# Editing a minibinder against an Ignavibacterium acyl-CoA thioesterase

The surface that this minibinder covered on the Ignavibacterium acyl-CoA thioesterase comprised an exposed strand edge, an adjoining helix rich in aromatic side chains, and flanking loops bearing tryptophans. The 68-residue binder paired a strand with that edge and laid a long helix alongside it.

Target sequence: MKTFTIKRRINFYDCDPAGIIFYSRVFEFAHSAYEQIIQLVEKEEDYWNNDKYVVPIIKSESTYIKPMKYGDEITINVKVSELRTSSFELSYNMVNADGELLCSVKTVHVFVAKKNWEKMEMPGTIKLSLERMI

Starting binder: MDDYIKGNQLYMEVTIRVAYDDVPPVTARLTVPLSSESAQDNRRLYRPYMALADKADREIRAEARRRR

Structure prediction before any mutation:
């Protein structure tokens, strides 16, 4: 099981007056998918609110191949594309109803200790969960 | 990944690349430092992240206009 799938409709509030999505809204779509993946991963810890660490997104990149328009029904396919000791990368492929790739996104997430503001090893349970998604 | 830590400084980078068929590609890339004071909570990290994405969106639109 390598890919997590989410469906999203592009609405008026996502778009400019010409009906083309604001690119920053695509990062919100990706973040929403990331949040759903973490619900599957955080069984024993509160990933979002804990005393030990934070997990900033330190790199986000998106590539737009075809216009994303008002009314499109998109499928967001998410996978863990890299896993390291202190970080992981998620890859998001966004396709339209015809299966055409509209956009790809990658985000890099790094575990950082609150105590000293340095990168740290991710908790073992989280690492195991992410490994199962590769 | 090492370039997000330069010395003891953590950075956040957002890149938007528009590469439609038959049109020269356009890219905007923005980077800002991330401090421990602004990142005390994962929920609080969302706002500066989205602010950077919004700024990159404006930059890609401006760059696309210049390329016409």
């Amino acid at each position: 099981m390598k890919t997590f799938t989410i469906k999203r409709r592009i609405n008026f509030y996502d778009c400019d007056p010409a009906g083309i999505i604001f690119y920053s809204r695509v990062f919100e779509f990706a973040h929403s998918a990331y949040e759903q993946i973490i619900q599957l991963v955080e069984k024993e810890e509160d990933y979002w609110n804990n005393d030990k660490y934070v997990v900033p997104i330190i790199k986000s990149e998106s590539t737009y191949i075809k216009p994303m328009k008002y009314g499109d029904e998109i499928t967001i396919n998410v996978k863990v594309s890299e896993l390291r000791t202190s970080s992981f990368e998620l890859s998001y492929n966004m396709v339209n109803a015809d299966g055409e790739l509209l956009c790809s996104v990658k985000t890099v997430h790094v575990f950082v200790a609150k105590k000293n503001w340095e990168k740290m090893e991710m908790p073992g349970t989280i690492k195991l969960s992410l490994e199962r998604m590769i | 990944m090492d370039d997000y830590i330069k010395g003891n400084q953590l950075y956040m980078e957002v890149t938007i690349r528009v590469a439609y068929d038959d049109v020269p590609p356009v890219t905007a890339r923005l980077t800002v430092p991330l401090s421990s004071e602004s990142a005390q909570d994962n929920r609080r990290l969302y706002r500066p992240y989205m602010a950077l994405a919004d700024k990159a969106d404006r930059e890609i639109r401006a760059e696309a206009r210049r390329r016409r």

All structures and binding outcomes here were computed by a predictive model, not measured. Each candidate was made from, and compared with, the best design so far, called the incumbent. Residues belong to the binder unless assigned to the target.

## Candidate 1

Arg17 to Met with Ser36 to Thr weakened predicted binding. Methionine preserved the strand's backbone hydrogen bonds to target Ser62 and Tyr64, and Thr36 still rested against target Trp117. However, neighbouring strand residues lost contacts with target Tyr23 and Phe27, a possible cost that could not be assigned to either edit.

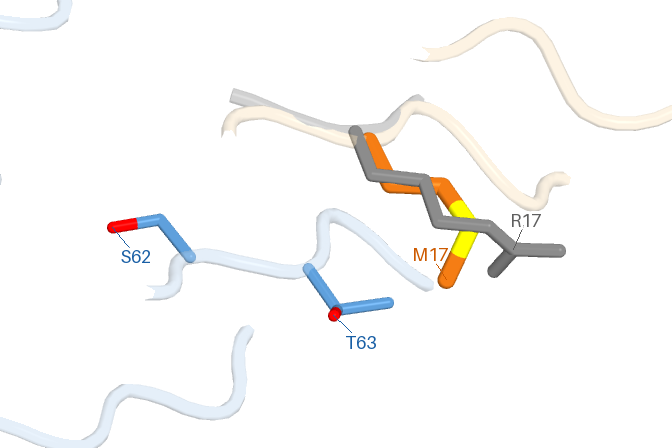
Arg17 to Met beside target Ser62 and Thr63, with the old side chain gray, the new one orange and target residues blue. Each close-up shows one of several predicted models, with close polar atoms joined by dashes; only those that persist from model to model count as bonds in the text.

## Candidate 2

With Ala19 to Leu and Ser35 to Phe, the design scored far below the incumbent. Leu19, just past the strand, added contact with target Thr63. Phe35 found no lasting partner, while nearby Ser36 and Ala39 left target Trp117, suggesting a disturbance around that loop.

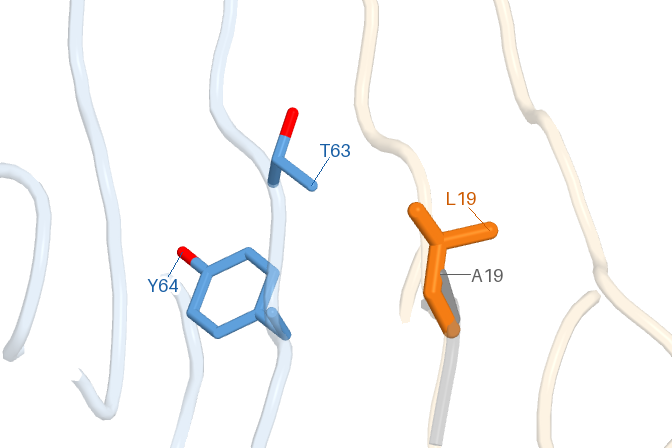
Ala19 to Leu, with target Thr63 and Tyr64.

## Candidate 3

Glu13 to Tyr and Tyr49 to Glu made predicted binding much weaker. Position 13 kept its strand pairing. On the long helix, Tyr49 had nestled against target Phe27, His31 and Ile57 and hydrogen-bonded to target Ser60; glutamate only grazed this site. A charge was probably a poor substitute for a ring in such nonpolar surroundings.

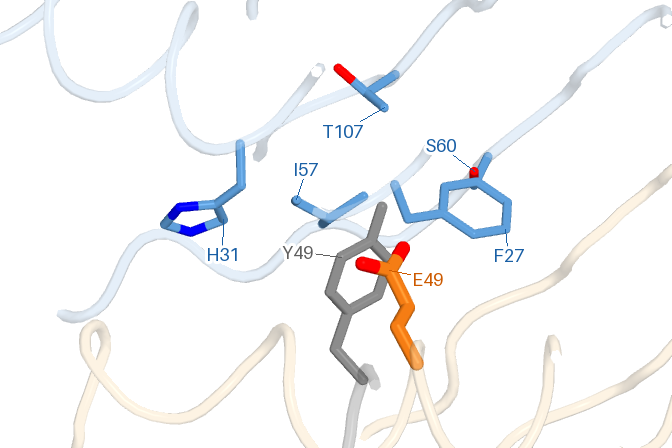
Tyr49 to Glu among target Phe27, His31, Ile57, Ser60 and Thr107.

## Candidate 4

The combination of Tyr11 to Gln and Tyr49 to Asn underperformed badly in silico. Strand position 11 only brushed target Ile58 before and after, whereas the short, polar Asn49 retained none of tyrosine's contacts. This again implicated the missing ring.

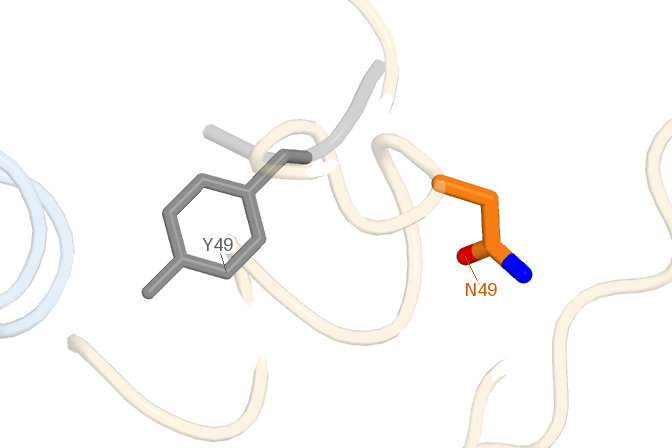
Tyr49 to Asn, with the old binder overlaid on the new pose and no target residue near enough to draw.

## Candidate 5

Asp2 to Glu and Leu10 to His left predicted binding essentially unchanged, and the starting design stayed. Position 2 was peripheral. His10 maintained leucine's contacts with target Val112 and Trp117 and added a hydrogen bond to the latter's backbone, without evident benefit.

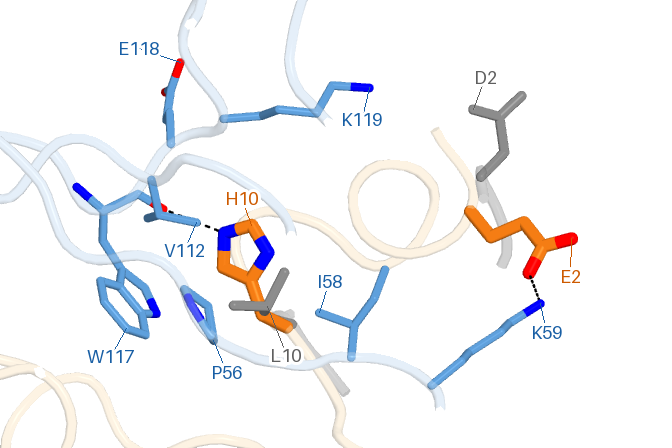
Leu10 to His and Asp2 to Glu, with target residues including Val112, Trp117 and Lys119.

## Candidate 6

Tyr11 to Thr with Val18 to Leu outperformed the incumbent in silico, and both edits were carried forward. Thr11 remained marginal to the interface. At the strand's end, valine had touched target Tyr23, while the longer leucine also reached target Tyr64. Better filling between these rings was a plausible explanation, although the edits were not separated.

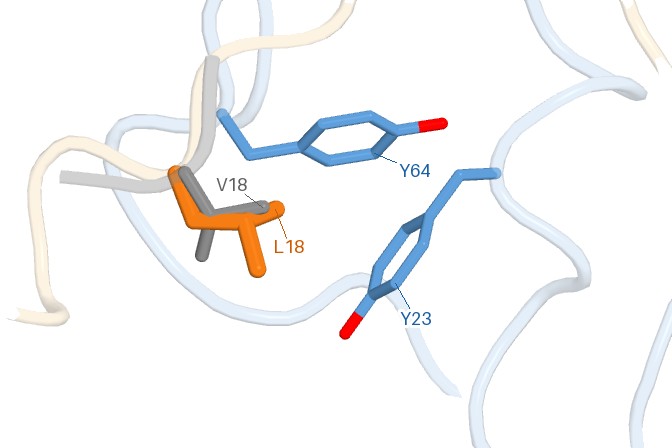
Val18 to Leu beside target Tyr23 and Tyr64.

## Candidate 7

After Tyr4 to Trp and Tyr20 to Glu, the design scored level with the incumbent and was set aside. Trp4 extended the amino-terminal loop's reach from target Ile58 to target Val110, Val112 and Lys119. Glu20 surrendered most of tyrosine's packing along target Tyr64 through Pro67. Gain and loss may have cancelled.

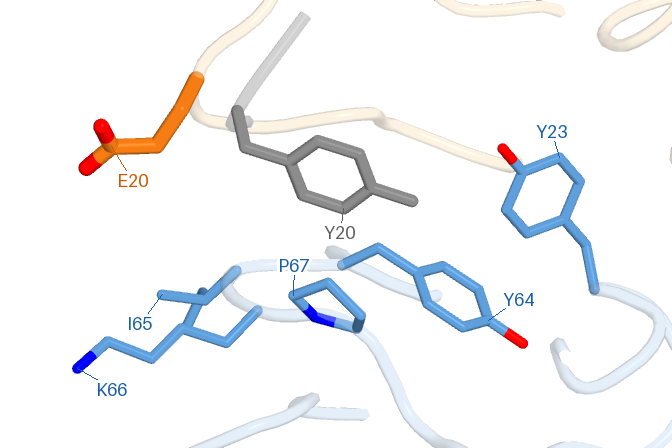
Tyr20 to Glu, with target Tyr23, Tyr64, Ile65, Lys66 and Pro67.

## Candidate 8

Glu13 to Thr and Ile60 to Val made no appreciable difference in silico and were not kept. Thr13 still paired with target Ile58 and Ser60 through its backbone, an interaction open to many side chains. On the long helix, the smaller Val60 still reached target Tyr23.

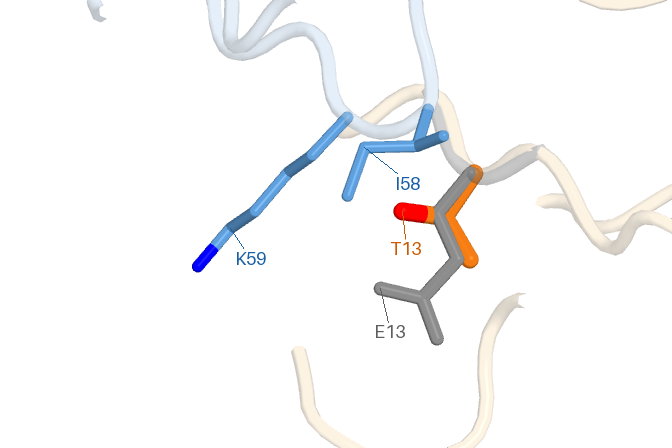
Glu13 to Thr beside target Ile58 and Lys59.

## Candidate 9

Predicted binding held steady with Glu13 to Met and Asp57 to Asn, so the incumbent remained. Met13 added packing against target Lys59. Asn57 preserved the helix's hydrogen bond to the backbone of target Tyr23, suggesting that this bond did not require a negative charge.

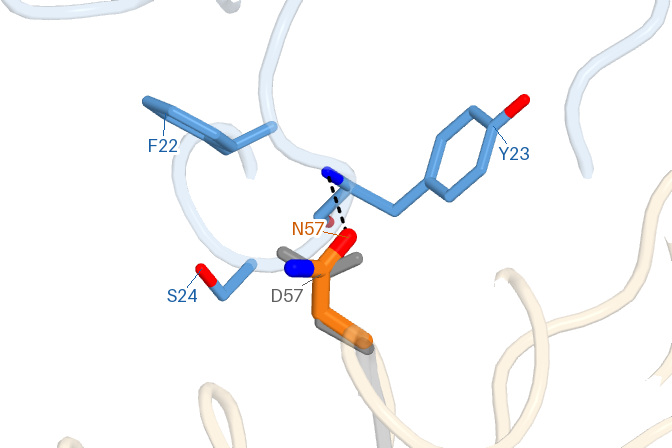
Asp57 to Asn near target Phe22, Tyr23 and Ser24.

## Candidate 10

Ile16 to Val with Asn42 to Gln roughly tied the incumbent and did not replace it. Val16 stayed against target Tyr23, Phe27 and Tyr64, and Gln42 reproduced asparagine's contacts with target Trp48 and Val55. Elsewhere, Arg61 lost its salt bridge to target Asp16 without a clear net penalty.

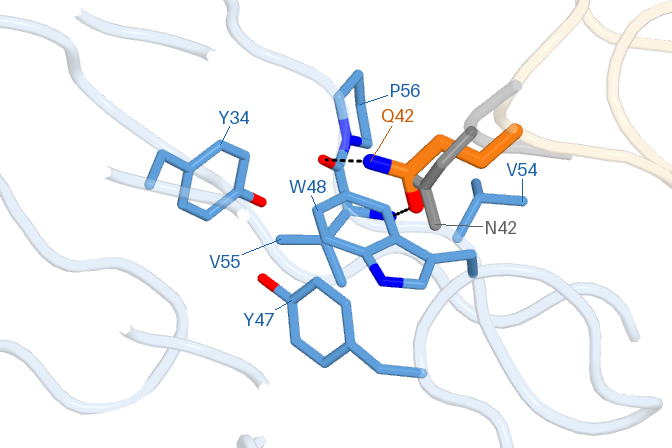
Asn42 to Gln, with target residues including Trp48, Val54 and Val55.

## Candidate 11

Leu18 to Phe and Asp41 to Asn performed much like the incumbent in silico, and neither was retained. Phenylalanine spanned target Tyr23 and Tyr64 as leucine had. In the loop before the long helix, Asn41 turned a glancing contact with target Asn49 into a hydrogen bond, perhaps worth little where water could compete.

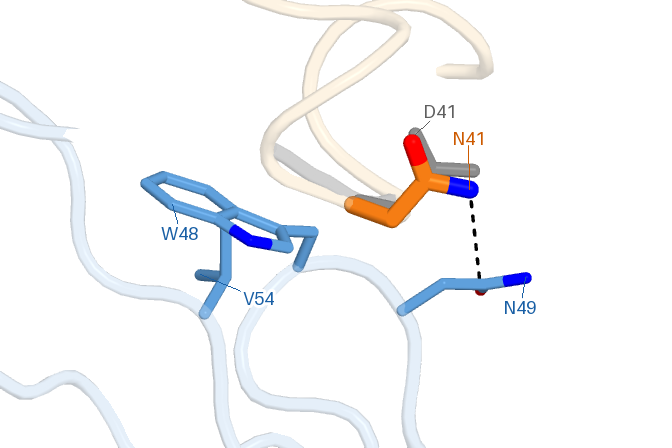
Asp41 to Asn near target Trp48, Asn49 and Val54.

## Candidate 12

Ser36 to Arg with Asn42 to Gln strengthened predicted binding, and this design became the incumbent. On the short helix, Arg36 brushed target Trp117, where serine had by then no stable contact. Gln42 stayed against target Trp48 and Val55 but lost the backbone hydrogen bond to the former. These contacts did not explain the gain, and Gln42 had brought no advantage alongside Val16.

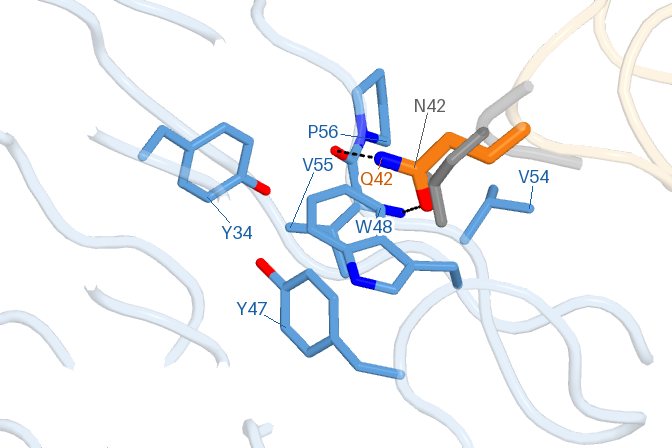
Asn42 to Gln amid target Tyr34, Tyr47, Trp48, Val54, Val55 and Pro56.

## Candidate 13

The design carrying Ile5 to Trp and Ser35 to Ile scored below the incumbent. Trp5 exchanged contact with target Glu118 for target Val110 and hydrogen-bonded to the backbone of target Trp117. Ile35 remained peripheral, but Ala39 left target Trp117 and Gln40 lost its bond to target Lys114. As in candidate 2, a bulky residue at 35 may have unsettled this segment.

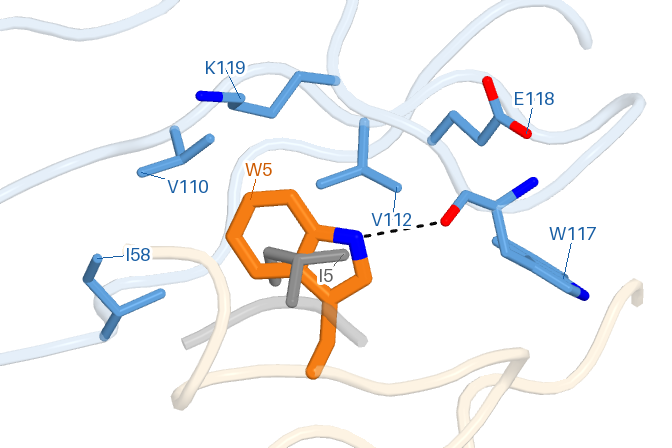
Ile5 to Trp, with target residues including Val110, Val112, Trp117 and Lys119.

## Candidate 14

Tyr46 to His and Ala53 to Ser had little effect on predicted binding and were dropped. Both lay on the long helix. Histidine still offered a ring to target His31, and serine was small enough to sit against target Phe27, though alanine's contact with target Ser24 disappeared.

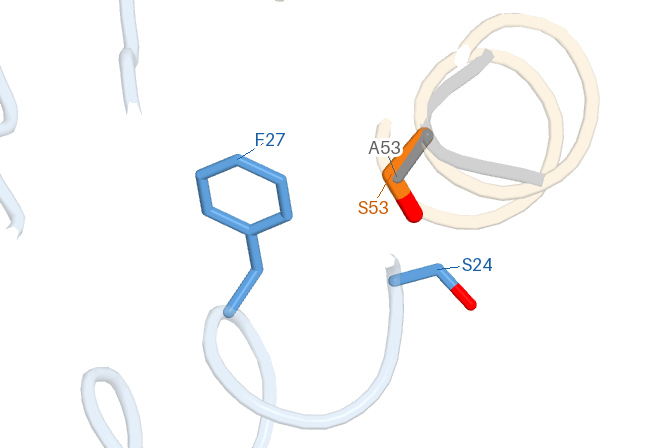
Ala53 to Ser beside target Ser24 and Phe27.

## Candidate 15

With Ala19 to Leu and Arg36 to Asn, the design scored on a par with the incumbent, which stayed. Leu19 again reached target Thr63, and Asn36 skimmed target Trp117 as arginine had. Arginine therefore seemed dispensable, and leucine's tolerance here cast suspicion on Phe35 in candidate 2.

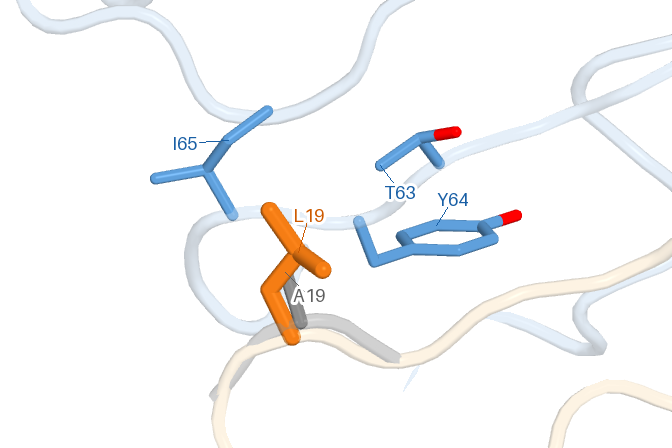
Ala19 to Leu alongside target Thr63, Tyr64 and Ile65.

## Candidate 16

Gln42 to Met and Tyr49 to Phe gave comparable predicted binding and were not adopted. Met42 gave up the hydrogen bond to target Val55 but added packing against target Val54. Phe49 lost the hydroxyl's bond to target Ser60 while gaining contact with target Phe27. The ring appeared to matter more than its hydroxyl.

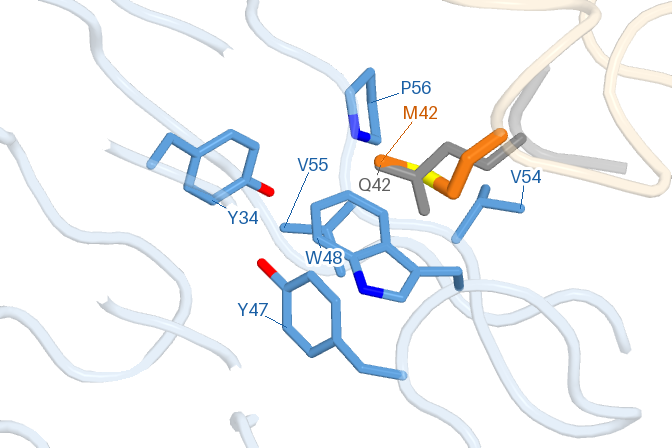
Gln42 to Met, with target residues including Trp48, Val54 and Val55.

## Candidate 17

Leu10 to Gln with Tyr49 to Phe fell far below the incumbent in silico. Gln10 lost leucine's hold on target Pro56, and this time Phe49 also disengaged. Because phenylalanine had just been tolerated, the flexible, polar glutamine was the likelier cause, though the combination might have mattered. Histidine's earlier tolerance at 10 could have reflected its flat packing surface.

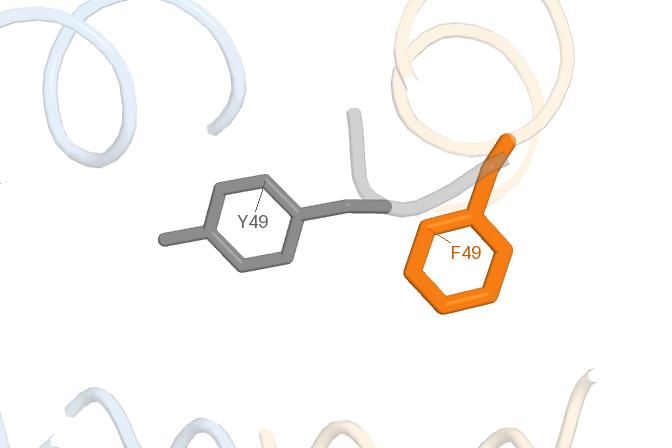
Tyr49 to Phe, with the old binder superposed on the new pose and no target residue within drawing distance.

## Candidate 18

Ile5 to Glu and Ile60 to Glu sharply weakened predicted binding, and the pose shifted. Glu5 lost contact with target Val112 and Glu118 and only grazed target Lys119, while Glu60 left target Tyr23. Both edits put charge where hydrocarbon had packed, so either could have been responsible.

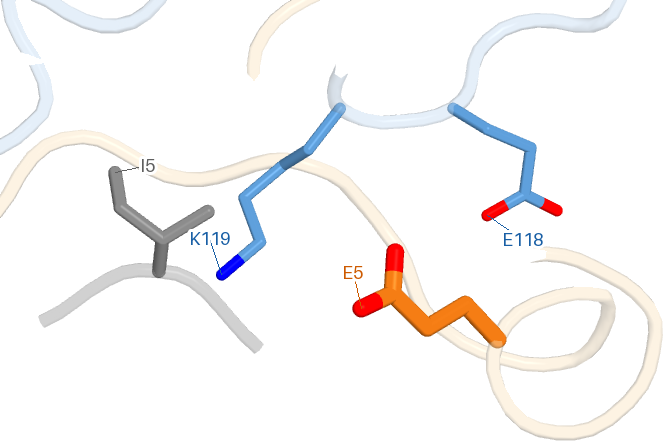
Ile5 to Glu near target Glu118 and Lys119, with the old binder overlaid on the new pose.

## The final design and the target's preferences

Candidate 12 was the best overall, combining Tyr11 to Thr, Val18 to Leu, Ser36 to Arg and Asn42 to Gln. Its predicted binding was far stronger than the starting design's, and its interface was modelled with confidence.

Final binder: MDDYIKGNQLTMEVTIRLAYDDVPPVTARLTVPLSRESAQDQRRLYRPYMALADKADREIRAEARRRR

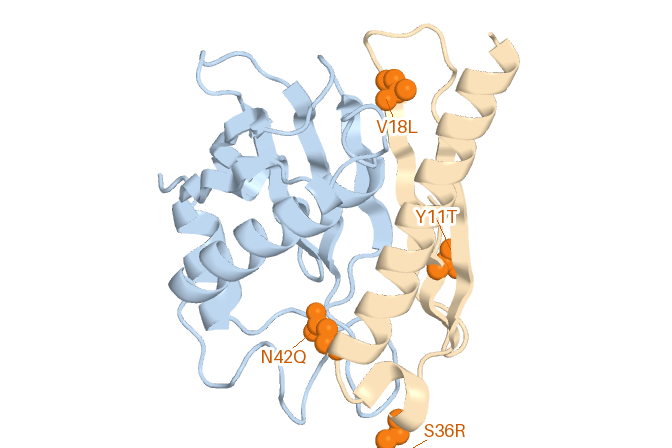
The final complex, with the target pale blue, the binder pale orange and side chains that differ from the start as orange spheres.

The predictions favored a binder whose residues 13 to 19 paired through their backbone with the target edge from Ile58 to Tyr64. Position 13 accepted varied side chains, while hydrophobic residues at 14, 16 and 18 covered target Phe27, Tyr23 and Tyr64, with leucine or phenylalanine serving at 18.

On the long helix, they favored an aromatic ring at 49 and accepted a small residue at 53, a hydrogen-bonding one at 57 and an aliphatic one at 60. Glutamine or methionine at 42 suited target Trp48 and Val55. Near the amino terminus, isoleucine at 5 and leucine or histidine at 10 maintained packing.

The changes to avoid, all inferred from paired edits, were glutamate or asparagine at 49, glutamate at 5 and 60, glutamine at 10, and bulky hydrophobic residues at 35. Overall, the predictions favored preserving nonpolar packing around the paired strand over adding hydrogen bonds at the rim.